Substitutions in an antibody Fv designed against a DUF2249 domain-containing protein

The only tryptophan of the target, a DUF2249 domain-containing protein, marked one side of the site addressed by this Fv. The site extended across strands bearing hydrophobic and charged side chains to a helix and its flanking loops. All structures and binding outcomes were computed, and none was measured.

Target sequence: MAQENIELSEKPGDSGCACGHHHVEFPELDVQQIPGEVRHATIFGALEAIQPGRGLIIRTTHDPIPLLQQLGQRHPGKYNMEYLERGPQQWRIQFTLA

Starting Fv: VH: EVQLVESGGGLVQPGGSLRLSCAASGFTFSSYLFHWVRQAPGKGLEWVASIHDHGDYTYYADSVKGRFTISADTSKNTAYLQMNSLRAEDTAVYYCARSGPKPHEYWGQGTLVTVSS VL: DIQMTQSPSSLSASVGDRVTITCRASQRPLFPNSVAWYQQKPGKAPKLLIYSAKTLASGVPSRFSGSRSGTDFTLTISSLQPEDFATYYCQQDNVGPPWTFGQGTKVEIK

Folding the sequences together gives this model.
């Protein structure tokens, strides 16, 4: 299939955050662009598609505590969760399989 | 430079009320998660209340639920803790704290609340 | 609600000693590495040392480290320094309340 490549090779400028985290080339999902009616289903589906050794980044414009609680309650202990960025412009949260 | 400054502590009788303020500077108060954490004399830290998303979400420890109200005024870059029906066990230094680009990175100096007859 | 049980409650150690403090969560956090560690000196506000169980906060010396085994979380100081005499707290740093603290461990000079 011609679509085996998810935009994983990005510009190197993202790897040097002051927090000590290195940039990883995981798919990034902009939550604000998902219509509210299908937002949770889209996010859960994307999480369930994570393959071993891979991850997903969720990007939002606010700290999505209620959404993260729902995700964690649905799949207790299944994912490692890490904030890559905590505002003020955007929040980026990385999920990998625990 | 991020700074958090608590104020409003003092001596109050049981059953009384106080309002604490946490004035923020060095950043724009917005969707950040703010916490109130207290420490009774000689004791450990106890989470009290939290607020984020311009006040859309508030959270309370069971020990204060129904008596304390957390709020924020984004135009003044300030969070508040309204404490009603105060009890002796509410005696503590009250800290405010904020998540920065990293979690729970910034703390104020604390303000002492003493509840005593 | 998740309770954080910290041990020991106090310890005495000499400069240069390896110090280990343990914190046990009463149940599995929603996300396994949702624990932070703080240092507090008398009369001062707490200072974040470690978040996400293992990640050092900015400016924290590399002698501090954190680890997780199941619901057991450990803070280690590999070689204790004079400035490390303080009280240490773990905290359940899960997404949502309660953001519960352990009862603290006081590290004193022998």
């Amino acid at each position: 299939m011609a679509q085996e490549n998810i935009e994983l090779s990005e510009k190197p400028g993202d790897s040097g955050c002051a927090c000590g985290h290195h940039h990883v080339e995981f798919p990034e999902l902009d939550v604000q662009q998902i219509p509210g009616e299908v937002r949770h289903a889209t996010i859960f589906g994307a999480l369930e598609a994570i393959q071993p050794g891979r991850g997903l980044i969720i990007r939002t414009t606010h700290d999505p505590i209620p959404l993260l609680q729902q995700l964690g309650q649905r799949h207790p202990g299944k994912y490692n969760m890490e904030y890559l960025e905590r505002g003020p412009q955007q929040w980026r949260i990385q999920f990998t399989l625990a | 430079e991020v700074q958090l400054v608590e104020s409003g502590g003092g001596l109050v009788q049981p059953g009384g009320s106080l309002r604490l303020s946490c004035a923020a500077s060095g950043f724009t108060f917005s969707s950040y998660l703010f916490h109130w954490v207290r420490q009774a004399p000689g004791k450990g830290l106890e989470w009290v209340a939290s607020i984020h998303d311009h006040g859309d979400y508030t959270y309370y420890a069971d020990s204060v639920k129904g008596r304390f109200t957390i709020s924020a005024d984004t135009s003044k870059n300030t969070a508040y803790l309204q404490m009603n029906s105060l009890r002796a066990e509410d005696t503590a230094v009250y800290y405010c704290a904020r998540s920065g680009p990293k979690p729970h990175e910034y703390w104020g100096q604390g303000t002492l609340v003493t509840v005593s007859s | 609600d998740i309770q954080m049980t910290q041990s020991p409650s106090s310890l005495s150690a000499s400069v240069g000693d390896r110090v280990t403090i343990t914190c046990r969560a009463s149940q599995r956090p929603l996300f396994p590495n949702s624990v932070a560690w703080y240092q507090q000196k008398p009369g001062k506000a707490p200072k974040l040392l470690i978040y996400s169980a293992k990640t050092l906060a900015s400016g924290v010396p590399s002698r501090f480290s954190g680890s997780r085994s199941g619901t057991d979380f450990t803070l280690t100081i590999s070689s204790l320094q004079p400035e490390d005499f303080a009280t240490y707290y773990c905290q359940q740093d899960n997404v949502g309340p309660p953001w519960t603290f352990g009862q603290g461990t006081k590290v004193e000079i022998k």

Numbering is sequential along each chain. Binder residues carry VH or VL, and residues without a prefix belong to the target. Initially, VH S31 and VH Y32 rested against W91 and P88, respectively, while VH L33, VH H52 and VH Y57 covered D63, I65 and P66 at the start of the helix. VL L30, VL F31 and VL V95 lay along the helix, with VL F31 also reaching the strands.

Step 1. The prediction for VH P103L + VL L30G was essentially unaltered binding, and the starting design was retained. In CDR-H3, the proline had only grazed R86, whereas leucine lay along Y83 through R86. In CDR-L1, glycine gave up packing against G72 and Q73 but kept the backbone hydrogen bond with G77. The gain and loss may have cancelled.

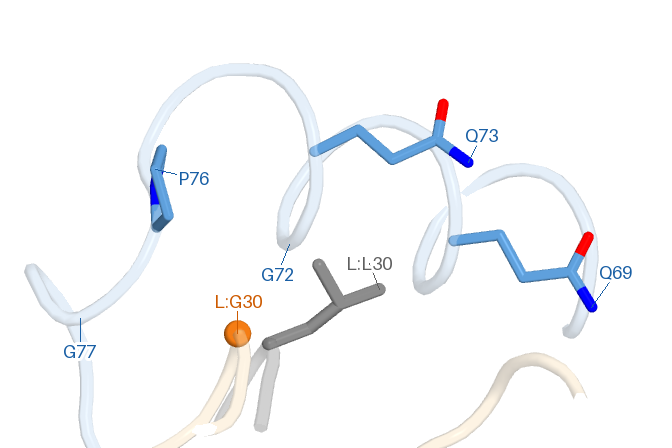
VL L30G near G72, Q73 and G77, with the old side chain gray, the new one orange and target residues blue. Each close-up shows one of several predicted models, with close polar atoms joined by dashes; only those that persist from model to model count as bonds in the text.

Step 2. The VH K102F substitution was predicted to be about neutral for affinity and was not kept. Both lysine and phenylalanine at this CDR-H3 position only brushed R86, so exchanging a charge for an aromatic ring probably mattered little.

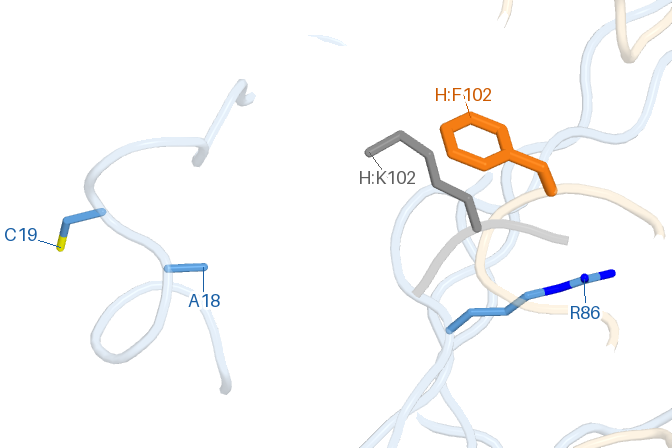
VH K102F with A18, C19 and R86.

Step 3. With VH G100E + VL V95H included, the Fv was expected to track the starting design closely, and neither was adopted. Glutamate turned a marginal contact with R86 into a salt bridge but approached the like-charged D63. In CDR-L3, histidine exchanged valine's contacts with I65 and Q69 for M81 and Y83, keeping L68, while VL F31 lost G72 and F95. These costs plausibly offset the salt bridge.

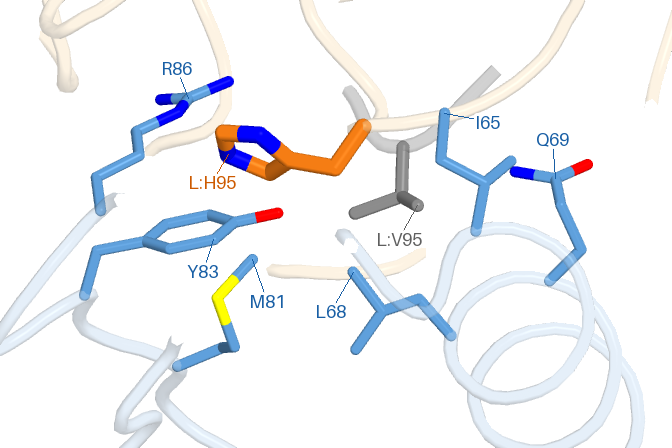
VL V95H with I65, L68, Q69, M81 and Y83.

Step 4. With VL T55R + VL N94R, predicted binding went up sharply, making this the best design so far. Neither original residue had touched the target consistently. VL R55, in CDR-L2, formed a salt bridge with E82. VL R94, in CDR-L3, formed another with D63 and lay against Y83, although close to the positive R86. Pairing with two acidic residues probably drove the gain, but the individual contributions were not separated.

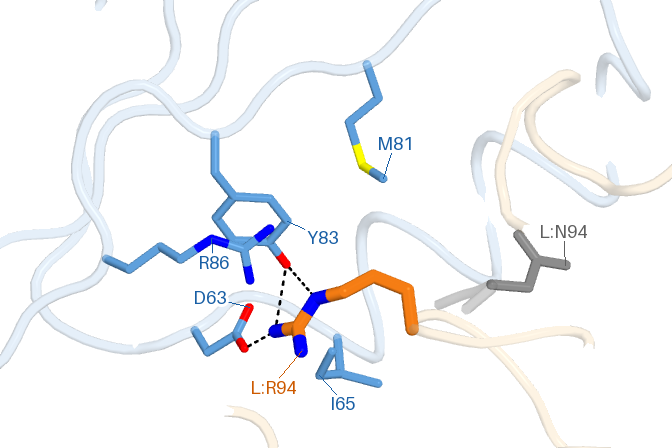
VL N94R with D63, Y83 and R86.

Step 5. Relative to the best design so far, VL P29L seemed to disfavor complex formation in the model and was dropped. Either residue at this CDR-L1 position scarcely reached G77. Elsewhere, VH Y32 lost W91, and VH Y59 and VL V95 lost contacts with Q69. The local contacts did not explain the decline.

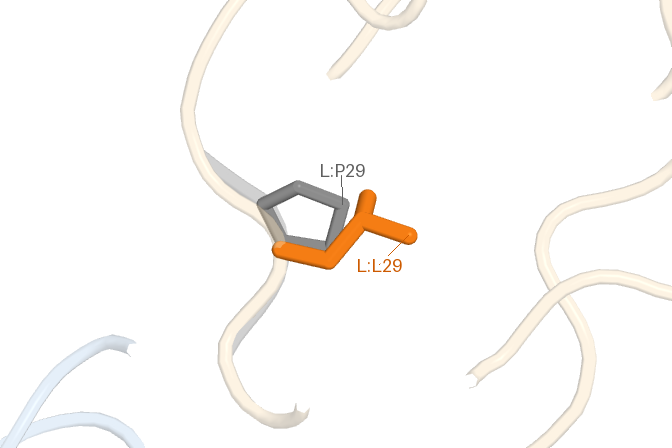
VL P29L, with no target residue close enough to be drawn.

Step 6. Versus the best design so far, VH L33I + VL L30F was predicted to be much the weaker binder and was discarded. Both positions kept their partners: I65 for the CDR-H1 isoleucine, and G72, Q73 and G77 for the phenylalanine. However, the backbones of VL V95 and VL G96 lost their hydrogen bonds to Q69, and VL F31 left G72. The altered shapes may have disturbed how VL sat on the helix.

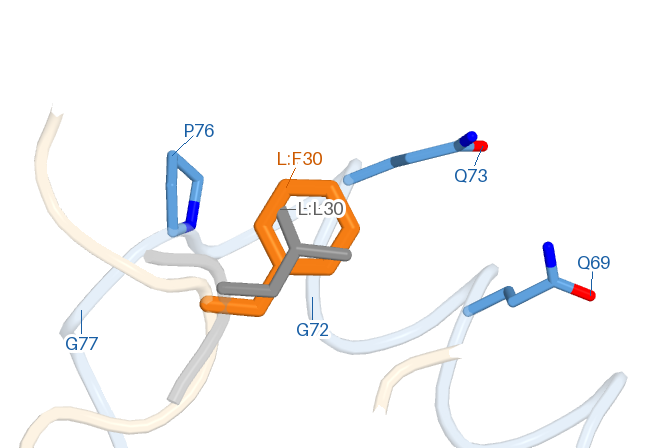
VL L30F with Q69, G72, Q73 and G77.

Step 7. Modelling of VH Y57W + VH Y59D indicated impaired binding, so this CDR-H2 pair was rejected. Tryptophan extended the tyrosine's contact with P66 to I65 and Q69, hydrogen bonding to the latter. Aspartate largely withdrew from Q69, VH H52 lost I65, and both CDR-L3 backbone bonds to Q69 disappeared. The larger ring may have won its contacts at its neighbors' expense.

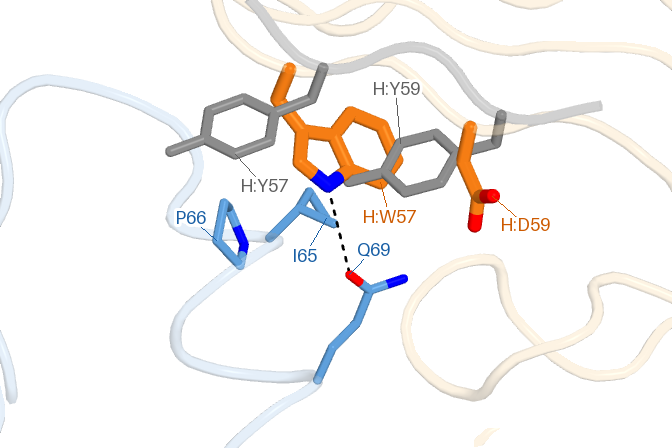
VH Y57W + VH Y59D with I65, P66 and Q69.

Step 8. The VL P32I substitution greatly reduced predicted affinity and was not kept. This CDR-L1 proline had touched only G77. Isoleucine also reached N80 and A98 and formed a backbone hydrogen bond with Y79, but VH Y32 lost W91, VH Y59 lost Q69, and VH H52 lost its bond to the D63 backbone. Accommodating the branched side chain may have strained the fit elsewhere.

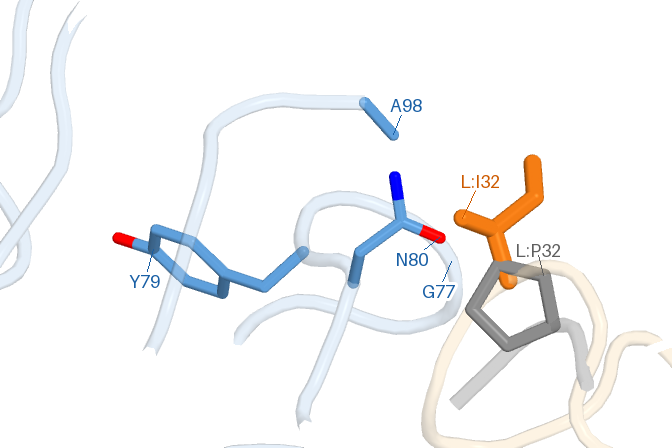
VL P32I with G77, Y79, N80 and A98.

Step 9. With VL L30R + VL R94K included, the Fv was expected to fall far short of the best design so far, which was retained. VL R30 kept the leucine's contacts with G72 and G77 but not Q73. Lysine preserved the positive charge yet held neither D63 nor Y83, and VH Y59 and VL G96 lost contacts with Q69. Either substitution could have been responsible.

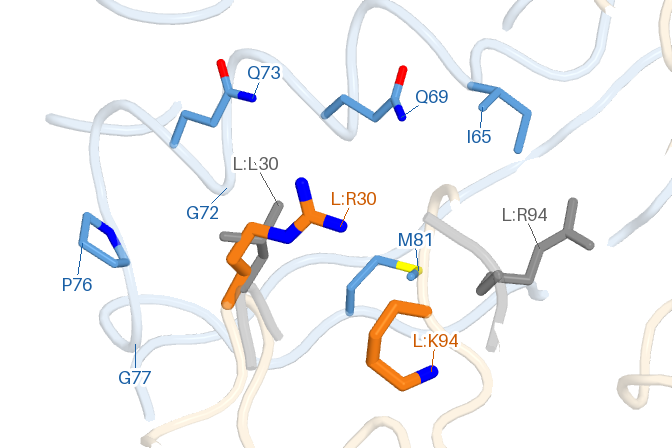
VL L30R + VL R94K with I65, Q69, G72, Q73, G77 and M81.

Step 10. With VH L33F + VH H52W, computed binding went down steeply, and the pair was discarded. VH L33 and VH H52 had both rested on I65, with the histidine also contacting D63 and hydrogen bonding to its backbone. The variant could not be placed reliably on the target, so its contacts were unknown. Two enlarged side chains may have overcrowded the space around I65.

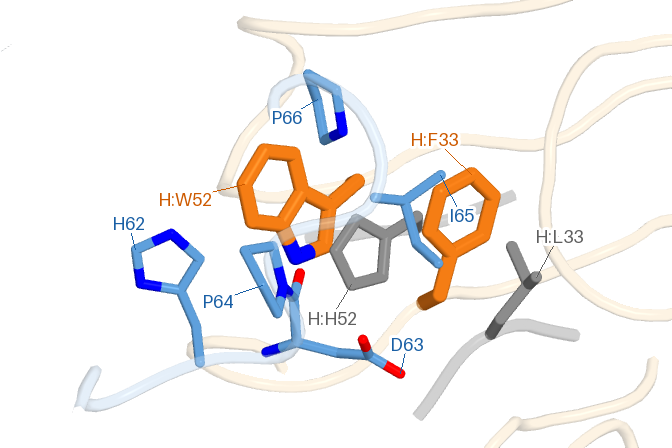
VH L33F + VH H52W with D63, P64, I65 and P66.

Step 11. Relative to the best design so far, VL P32A was predicted to favor complex formation and was carried forward. Alanine kept the contact with G77 and gained a backbone hydrogen bond with Y79, consistent with supplying the amide hydrogen that proline lacks. Nearby, VL P29 gained a backbone bond with G77, and VL R28 met P76. Isoleucine had also bonded to Y79, so the benefit apparently required a small side chain as well.

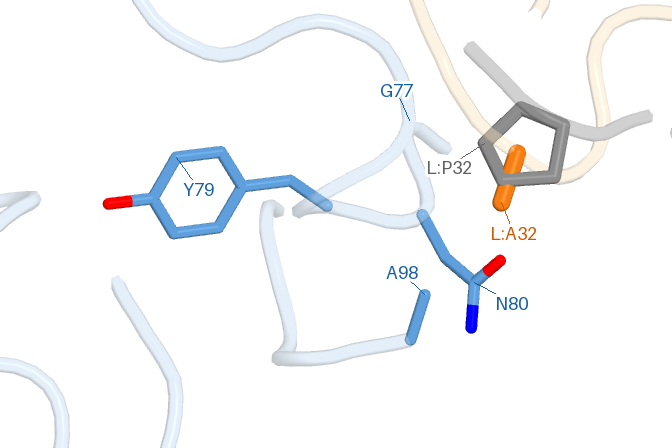
VL P32A with G77, Y79, N80 and A98.

Step 12. Versus the best design so far, VL S52H + VL V95Y was modelled as a far weaker binder and was rejected. In CDR-L2, histidine touched E82 without the serine's hydrogen bond. Tyrosine spread from L68 to I65, M81 and Y83, but the backbone bond to Q69 was lost, as was the contact of VL A32 with G77. Added packing seemingly failed to compensate for the lost hydrogen bonds.

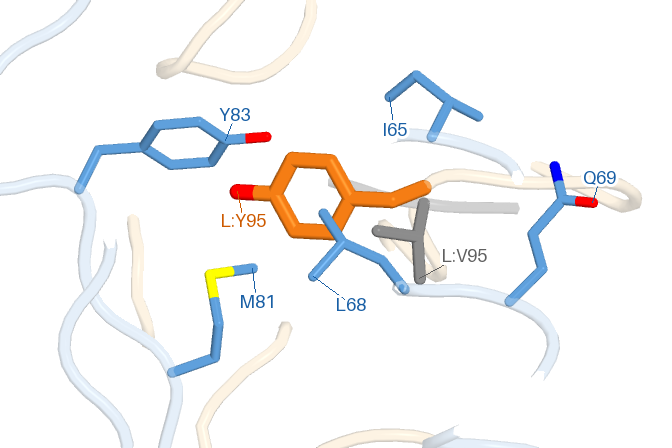
VL V95Y with I65, L68, Q69, M81 and Y83.

Step 13. The prediction for VL R94N + VL V95N was little change in binding, and neither was adopted. By this stage VL R94 lay against M81 and Y83 without its salt bridge to D63. The positions roughly traded roles: VL N94 took over the valine's backbone bond to Q69, and VL N95 covered M81 and Y83. This suggested that the arginine was dispensable in this setting.

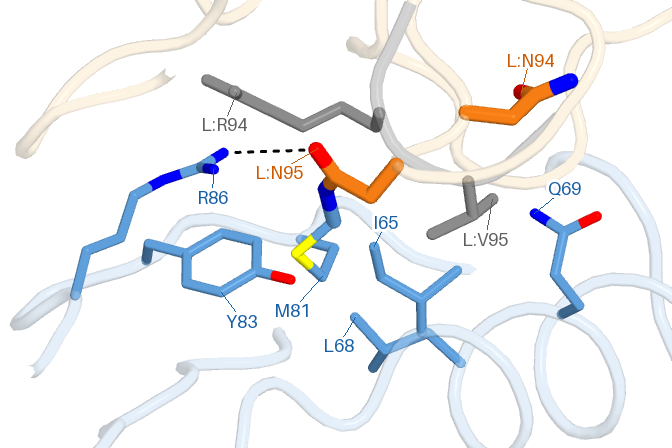
VL R94N + VL V95N with L68, Q69, M81 and Y83.

Step 14. The VL P29L substitution, now alongside VL A32, was roughly neutral for predicted affinity and was not kept. Leucine preserved the proline's backbone bond with G77, although the Fv shifted and lost VH contacts with W91, D63 and Q69. The contrast with step 5 suggested that its effect depended on the rest of CDR-L1.

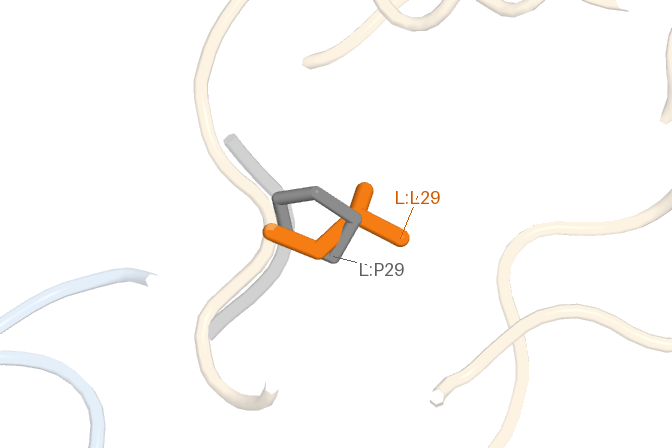
VL P29L, with no target residue near enough to appear.

Step 15. With VH L33F + VL P97A included, the Fv was expected to outbind the best design so far, and both were kept. Phenylalanine stayed on I65, while alanine in CDR-L3 gave up a glancing contact with Q69. VH Y57 gained I65, VH Y32 moved from W91 to R86, and VH H52 bonded to the side chain of D63 instead of its backbone. Fuller enclosure of I65 may have helped, although neither substitution was tested alone. By inference, the decline in step 10 involved VH H52W, alone or in combination.

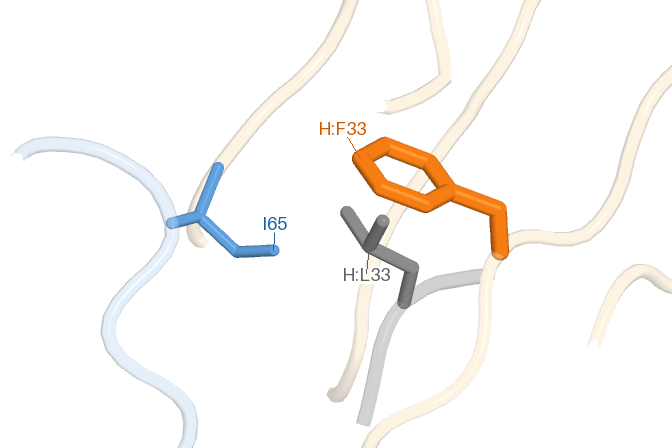
VH L33F with I65.

The best design overall combined VH L33F + VL P32A + VL T55R + VL N94R + VL P97A. Its interface was modelled with confidence, and its predicted binding was far better than that of the starting Fv.

Final Fv: VH: EVQLVESGGGLVQPGGSLRLSCAASGFTFSSYFFHWVRQAPGKGLEWVASIHDHGDYTYYADSVKGRFTISADTSKNTAYLQMNSLRAEDTAVYYCARSGPKPHEYWGQGTLVTVSS VL: DIQMTQSPSSLSASVGDRVTITCRASQRPLFANSVAWYQQKPGKAPKLLIYSAKRLASGVPSRFSGSRSGTDFTLTISSLQPEDFATYYCQQDRVGAPWTFGQGTKVEIK

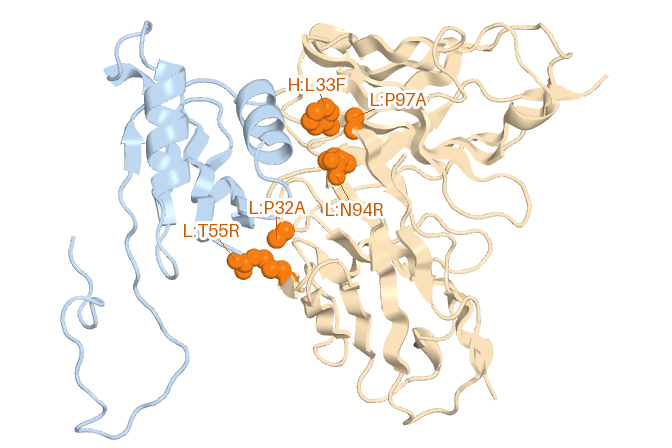
The final complex, with the target pale blue, the Fv pale orange and side chains that differ from the start as orange spheres.

The predictions favored aromatic and hydrophobic cover for the helix: VH F33, VH H52, VH Y57 and VL V95 around I65, VL L30 on G72 and Q73, and VL F31 bridging L68 and L71 to Y79, M81 and F95. They also favored CDR-L1 backbone bonds with G77 and Y79, with a small residue at VL position 32. Polar partners completed the site, with VH H52 at D63, VH Y59 at Q69 and VL R55 at E82. Of the two added arginines, only VL R55 kept its salt bridge.

The predictions disfavored isoleucine at VL position 32, along with pairs that placed tryptophan at VH position 52 or 57, a larger residue at VL position 30, or bulkier residues at VL positions 52 and 95. Extra local contacts often brought no predicted benefit when existing ones, particularly those to Q69, were lost in exchange.